# Mutating a minibinder against a bacterial single-stranded DNA-binding protein

A helical binder on a β-sheet has to cover exposed hydrophobic side chains while accommodating the charges and backbone groups among them. That was the problem at this site on the single-stranded DNA-binding protein of Bifidobacterium psychraerophilum.

Target: MSDNMFTTVGNLTADPEVRTTGSGGTVANFTVASSKRRYDRDRQQWVDGDALFMRCSAWDGKNSKLASHIGSSLSKGMRVLVTGELSQRSYQSREGEQRTVIELKVQEIGTALSKTATTPAAQDSTATPASSDPFAGGDGYADEY

Starting binder, 63 residues: SIIDDLEESAYVLIEIFENGGNREIAKKMFRDNREFVKDELKKYPGNERLKALIEKIEEYLSR

The two are predicted to dock like this:
């Protein structure tokens, strides 16, 4: 059985951040916001469910430029399909505090076609706004690999 | 704080369990998260947030 493989589709909440780590690797970090509609029986209508905000990391390899290509190809608001391995990582903040984060280590990522009738350039009412991203403002998790 | 992080991690896993995907993956990750919470509870055995978090995690593991 695949170990902790997870797939989701959603929108980038901000431009990916690409950096070189202390170990010399190149990593791209970004967050994907996904939401599902559910039927609200009390209101007798479809409403947006809670959003999933998935922190993602992708790495360049010996013979691949996945992180670099994510940085050059993707930007805030773009709709993507991402699959990879879920993991929980512990790190120490710049202030020395022990921290932990759940992240998706990207194996594959692609742009996902818009499902609405409007053009891809139009704002999509199903997109989760970046302002509701609880990880906006950064907490240093991407600094400590 | 680590307690804030553990609560946020549980919320992510709840969303995966309820709305975003494979319940078995979420439960597997809940087991790992539970161990982190237990380790913190050993340091702070009276902490009500950590106790509540354990109970929440156990609730999802039983489903």
């Amino acid at each position: 059985m695949s170990d902790n493989m997870f797939t989701t589709v959603g929108n980038l909440t901000a431009d990916p951040e690409v950096r070189t780590t202390g170990s010399g690797g190149t990593v791209a970090n970004f967050t994907v916001a996904s939401s599902k509609r559910r039927y609200d029986r009390d209101r007798q209508q479809w409403v947006d469910g809670d959003a999933l905000f998935m922190r993602c990391s992708a790495w360049d390899g010996k013979n691949s430029k996945l992180a670099s290509h994510i940085g050059s190809s993707l930007s805030k608001g773009m709709r993507v399909l991402v699959t990879g391995e879920l993991s929980q990582r512990s790190y120490q903040s710049r202030e020395g505090e022990q921290r932990t984060v759940i992240e998706l280590k990207v194996q594959e990522i692609g742009t996902a076609l818009s499902k609405t009738a409007t053009t891809p350039a139009a704002q999509d009412s199903t997109a989760t706004p970046a302002s509701s991203d609880p990880f906006a403002g950064g907490d240093g998790y991407a600094d400590e690999y | 704080s680590i307690i804030d992080d553990l609560e946020e991690s549980a919320y992510v896993l709840i969303e995966i369990f309820e709305n975003g995907g494979n319940r078995e993956i979420a439960k597997k990750m809940f087991r790992d998260n539970r161990e982190f919470v237990k380790d913190e509870l050993k340091k702070y055995p009276g902490n009500e947030r950590l106790k509540a978090l354990i109970e929440k995690i156990e609730e999802y593991l039983s489903r």

All structures and binding changes here were predicted by computer, not measured. Each step mutated the incumbent, the best design so far, and was judged against it.

## Step 1: L13K + I16V + I25L + F36L

Binder L13 lay against target I102, I16 against target F6 and L52, and F36 against target Q88; I25 only grazed the site. The variant showed a large loss of predicted affinity and could not be placed reliably. Putting lysine against an isoleucine may have been costly, though no mutation was tested alone.

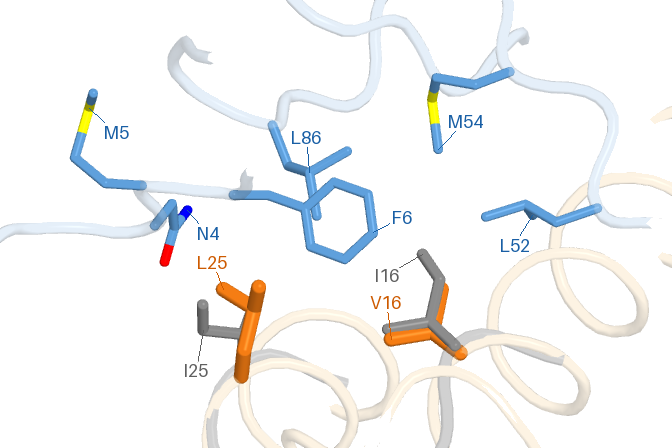
I16V and I25L overlaid on the earlier pose near target F6, L52 and L86, with old side chains gray, new ones orange and target residues blue. Throughout, dashed lines are the polar contacts of just the one model drawn; the text goes by what most predictions agree on, which may be fewer bonds.

## Step 2: S1V + E8A

Binder S1 hydrogen-bonded through its backbone to target E97, and E8 brushed target R55 and F135. Predicted affinity was lower. V1 only skimmed E97, A8 had no lasting contact, and the binder's I2 and I16 lost target T100 and L52, respectively, suggesting that the first helix had shifted.

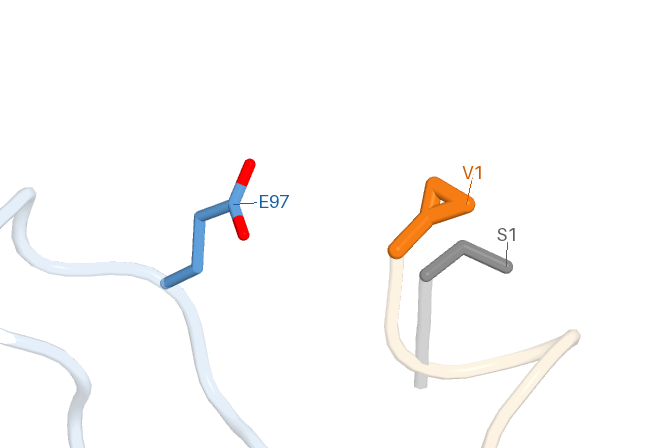
S1V beside target E97.

## Step 3: D5N + K28T

Binder D5 formed a salt bridge with target R99 and a hydrogen bond to the target's T100 backbone; K28 hydrogen-bonded to target N4. The predicted effect was weaker binding. Neutral N5 kept the backbone bond but lost the salt bridge, and the shorter T28 left N4. These losses probably outweighed new contacts, including one from binder S9 to target T100.

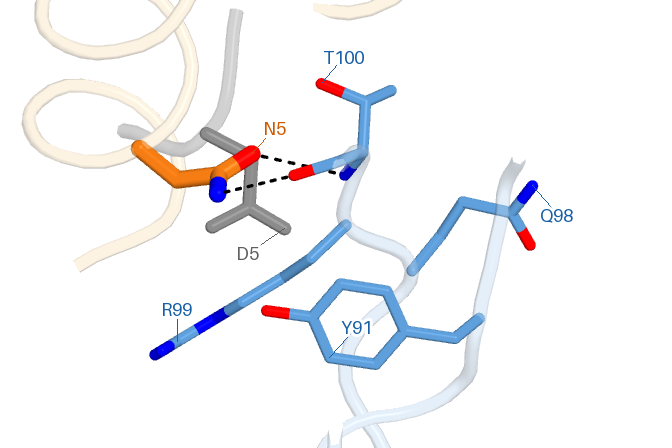
D5N beside target R99 and T100.

## Step 4: I16W + G20Y + I25M + M29L

Binder I16 covered target F6 and L52, and M29 lay on target L86 and S87; G20 and I25 touched little. Modelled binding fell sharply, leaving no trustworthy pose. Tryptophan may have crowded the sheet, but the cause was unresolved.

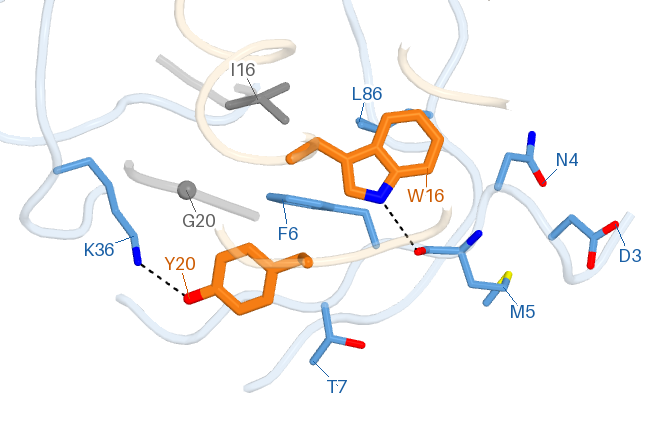
I16W and G20Y with target N4, F6 and K36.

## Step 5: L6F + K28I

Binder L6 rested on target T100, and K28 bonded to target N4. Computationally, the variant bound far less favorably, and its placement was uncertain. Isoleucine could not supply lysine's hydrogen bond, and phenylalanine may have been too bulky.

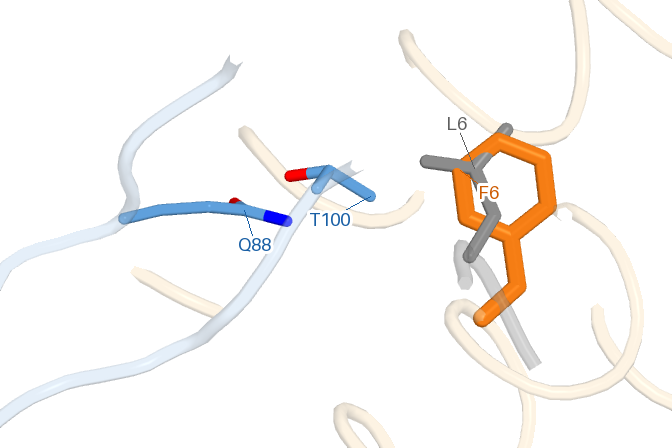
L6F near target Q88 and T100.

## Step 6: I2M + D5I

Binder I2 and D5 both leaned on target R99 and T100, with D5 supplying the salt bridge. The prediction was a large affinity loss, with no dependable pose. Isoleucine at position 5 could neither pair with arginine nor accept the backbone hydrogen bond, a plausible cause.

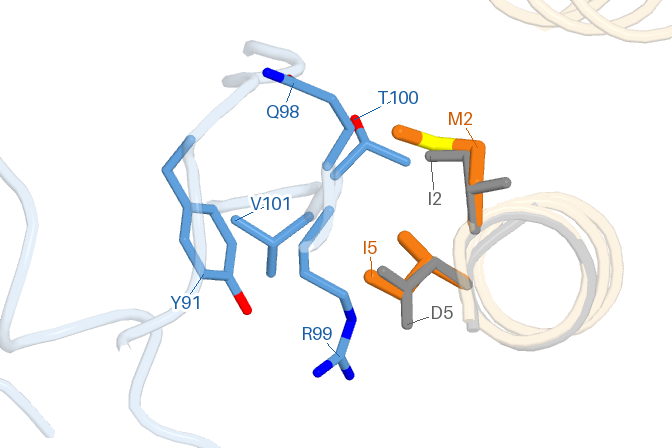
D5I and I2M overlaid on the earlier pose beside target R99 and T100.

## Step 7: I2K + D5F

The same binder pair, lying against target R99 and T100, was mutated again. Relative to the incumbent, expected affinity dropped steeply, and no reliable complex emerged. Removing the acid and adding lysine near R99 may have turned attraction into repulsion.

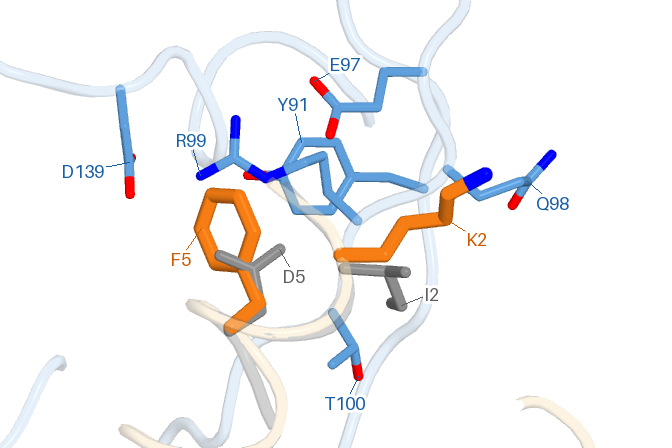
D5F and I2K overlaid on the earlier pose near target E97, R99 and T100.

## Step 8: V12A + M29F

Binder V12 grazed target L52 through M54 and I102, while M29 contacted target L86 and S87. Predicted affinity was much lower, and the pose was unresolved. A rigid ring may not have fitted where flexible methionine did, although V12A could also have contributed.

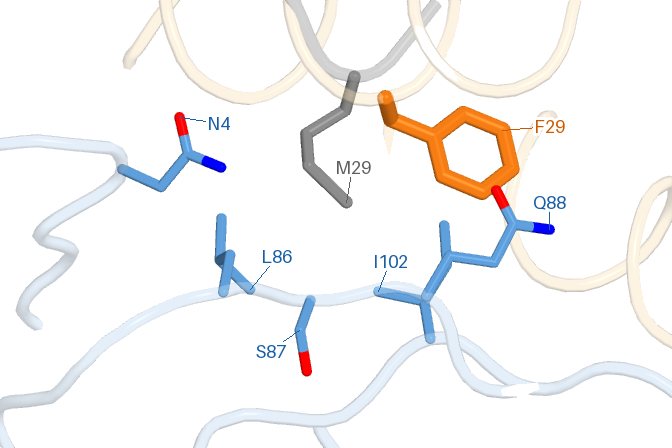
M29F overlaid on the earlier pose near target L86, S87 and Q88.

## Step 9: N19Q + G20Y

Binder N19 scarcely reached target K36, and G20 had no persistent contact. The predicted effect was stronger binding, and the variant became the incumbent. The longer Q19 reached target G49 and hydrogen-bonded to the D50 backbone. Y20 covered target F6, K36 and L52 and bonded to the S34 backbone. Together they apparently extended the interface onto unused surface. G20Y had also appeared in step 4, so that loss probably depended on its companions.

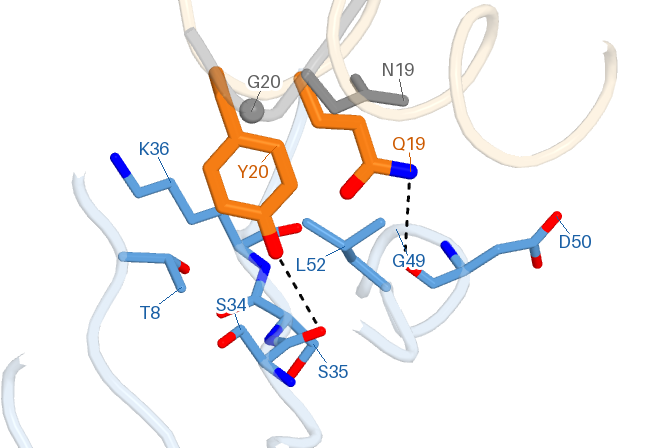
G20Y and N19Q with target S34, K36, G49, D50 and L52.

## Step 10: E8Q + E40D

In this incumbent, binder E8 formed a salt bridge with target R55, and E40 skimmed target Q98. These mutations lowered modelled binding. Q8 only brushed target P134 and F135, D40 had no stable contact, and binder Y20 lost target K36 and L52. The missing charge pair may have mattered, despite some added packing elsewhere.

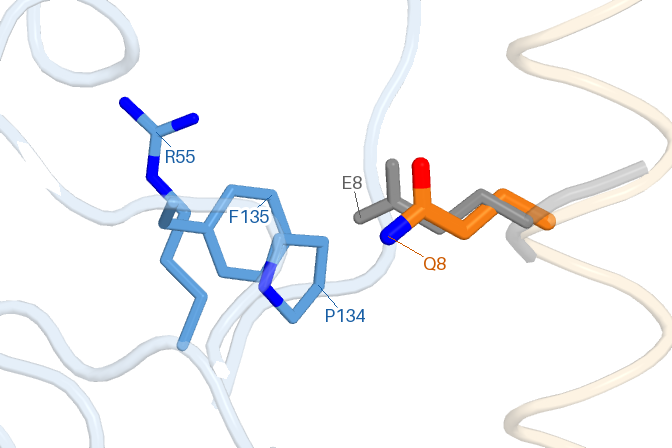
E8Q with target R55, P134 and F135.

## Step 11: E15S + Y20H + M29Y + K43W

Binder E15 sat near the like-charged target D50, Y20 covered the target's F6 patch, M29 touched target L86, S87 and I102, and K43 bonded to target Q98. Computationally, this variant bound much less favorably and had no credible placement. Any relief of repulsion was presumably outweighed by disruption at the other positions.

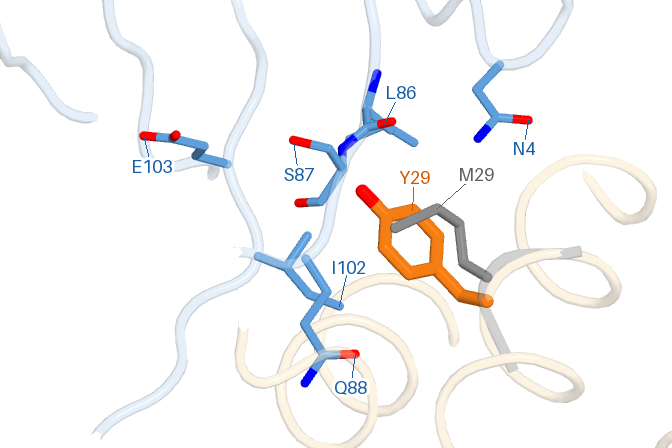
M29Y overlaid on the earlier pose near target L86, Q88 and I102.

## Step 12: I2T + S9D

Binder I2 lay along target Q98 through T100; S9 bonded to target Q88 and touched I102. A large affinity loss was predicted, with the binder's position in doubt. Burying a carboxylate beside I102 could have been expensive, and threonine offered less hydrophobic surface than isoleucine.

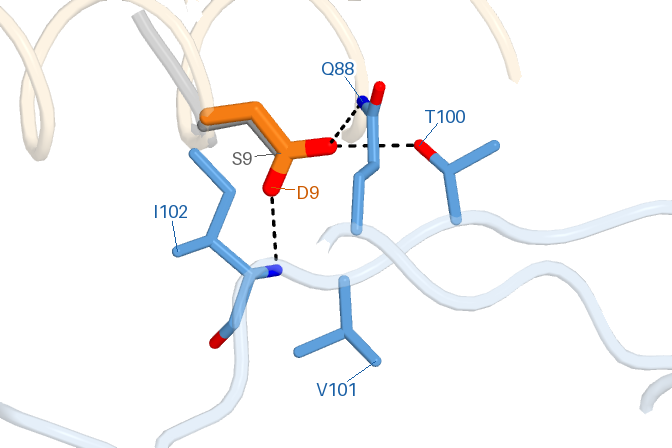
S9D with target Q88, T100 and I102.

## Step 13: S9N + E24R + I25L + N33T

Binder S9 and N33 both hydrogen-bonded to target Q88, I25 grazed target D3, M5 and L86, and E24 had no consistent partner. The variant showed a gain in predicted affinity and replaced the incumbent. N9 bonded to target Q88, T100 and the I102 backbone, suggesting that a neutral amide, able to donate and accept, suited this strand. L25 settled against target N4, F6 and L86, T33 kept the Q88 bond, and R24 approached target D3. The binder's E8 salt bridge lapsed, and no single mutation could be credited.

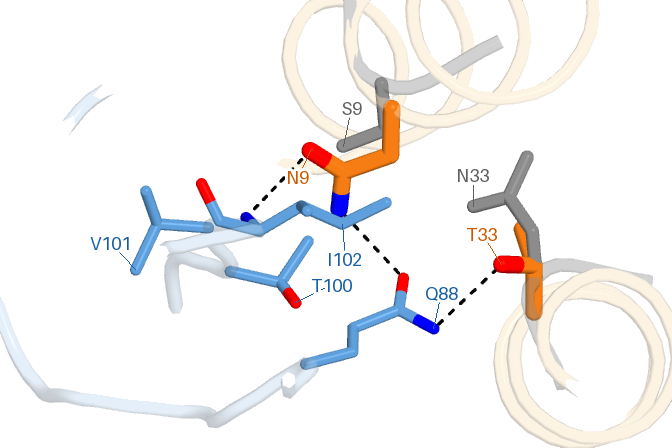
S9N and N33T with target Q88, T100 and I102.

## Step 14: E15I + D32Q

Binder E15 still faced the like-charged target D50, and D32 lightly touched target Q88. Predicted affinity was higher, making this the new incumbent. I15 rested against target D50 and L52, while Q32 stayed marginal. Binder E8 regained target R55, and Y11 bonded to target D50. Exchanging repulsion for packing was the likeliest explanation, though E15I was not isolated.

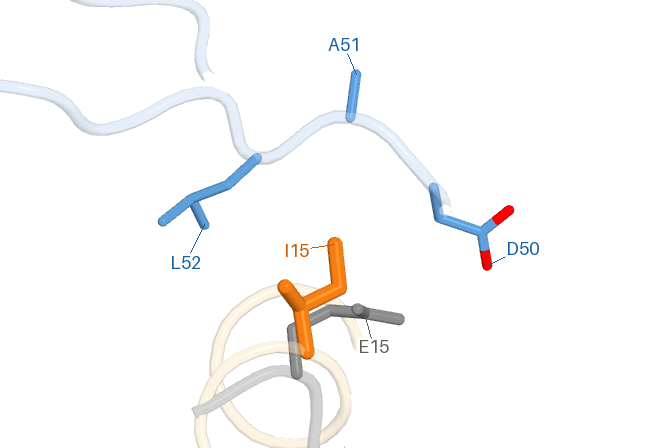
E15I with target D50, A51 and L52.

## Step 15: Y11F + I16V + Y20I + T33V

Binder Y11, Y20 and T33 hydrogen-bonded to target D50, T8 and Q88, respectively; Y20 also covered target F6, K36 and L52, and I16 touched F6. Binding was expected to weaken. V16 and I20 kept F6, but Y20's wider coverage and these hydrogen bonds vanished, as did binder N9's bond to target T100. The hydroxyl groups had probably helped hold the pose.

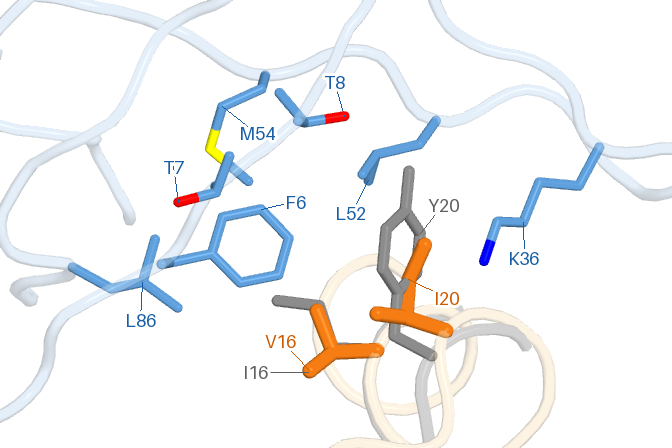
Y20I and I16V with target F6, T8, K36 and L52.

## Step 16: I16A + Y20R

Binder I16 and Y20 shared target F6, with Y20 also reaching T8, K36 and L52. The pair greatly lowered computed binding. A16 hardly reached F6, R20 found no lasting partner, and binder Q19 lost target G49 and its D50 backbone bond. Alanine was probably too small, and arginine poorly matched to a largely hydrophobic patch beside a lysine.

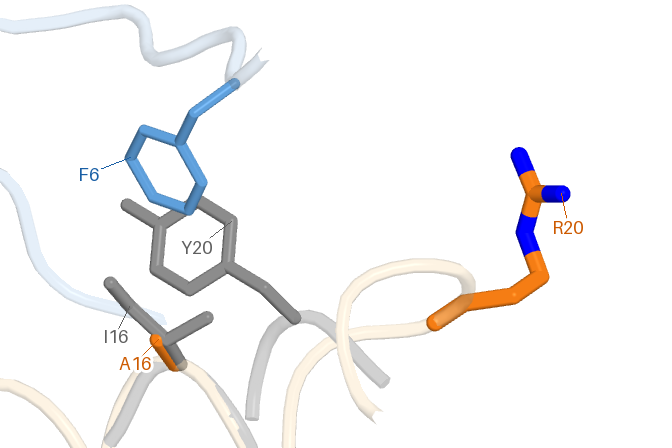
Y20R and I16A near target F6, with the old binder overlaid on the new pose.

## Step 17: I2L + D5S + I15A + I16Y

Binder I2 lay along target Q98 through T100, D5 paired with target R99, I15 touched target D50 and L52, and I16 met target F6. Computationally, the variant bound far less favorably. L2, S5 and Y16 kept contacts, including position 5's backbone bond, but A15 only grazed L52. The salt bridges to target R99 and R55 and binder Y11's bond to D50 disappeared, which probably contributed.

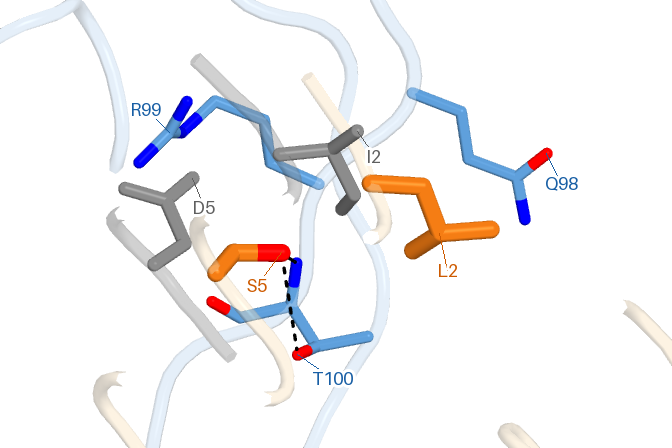
I2L and D5S with target Q98, R99 and T100.

## The final design

The step 14 variant was best overall, carrying S9N + E15I + N19Q + G20Y + E24R + I25L + D32Q + N33T. Its predicted binding was far better than the starting design's, with a confidently modelled interface.

Final binder: SIIDDLEENAYVLIIIFEQYGNRRLAKKMFRQTREFVKDELKKYPGNERLKALIEKIEEYLSR

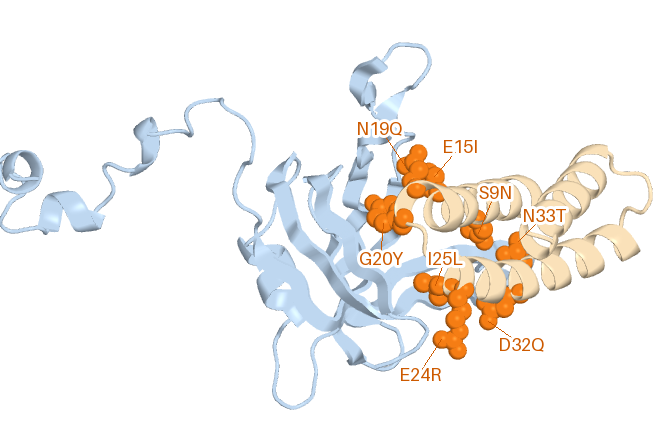
The final complex, with the target pale blue, the binder pale orange and mutated side chains as orange spheres.

## What this target wants

The predictions favored hydrophobic cover of target F6, L52, L86 and I102, supplied by binder V12, L13, I15, I16, L25 and flexible M29. Tyrosine at binder position 20 combined broad packing with a hydrogen bond. Binder I2 and L6 lay against target T100, and F36 against target Q88 and S90.

Around that packing, they favored complementary charges: binder D5 with target R99, E8 with target R55, and R24 with target D3. Hydrogen bonds came from binder N9 to the target's T100–I102 strand, Y11 and Q19 to target D50, K28 to target N4, and T33 to target Q88.

They disfavored an acid at binder position 9 or 15, loss of the acid at 5 or 8, rings at 29, replacement of I16 or K28, and removal of the interface hydroxyls. Every mutation was tested in combination, so these preferences remain inferences.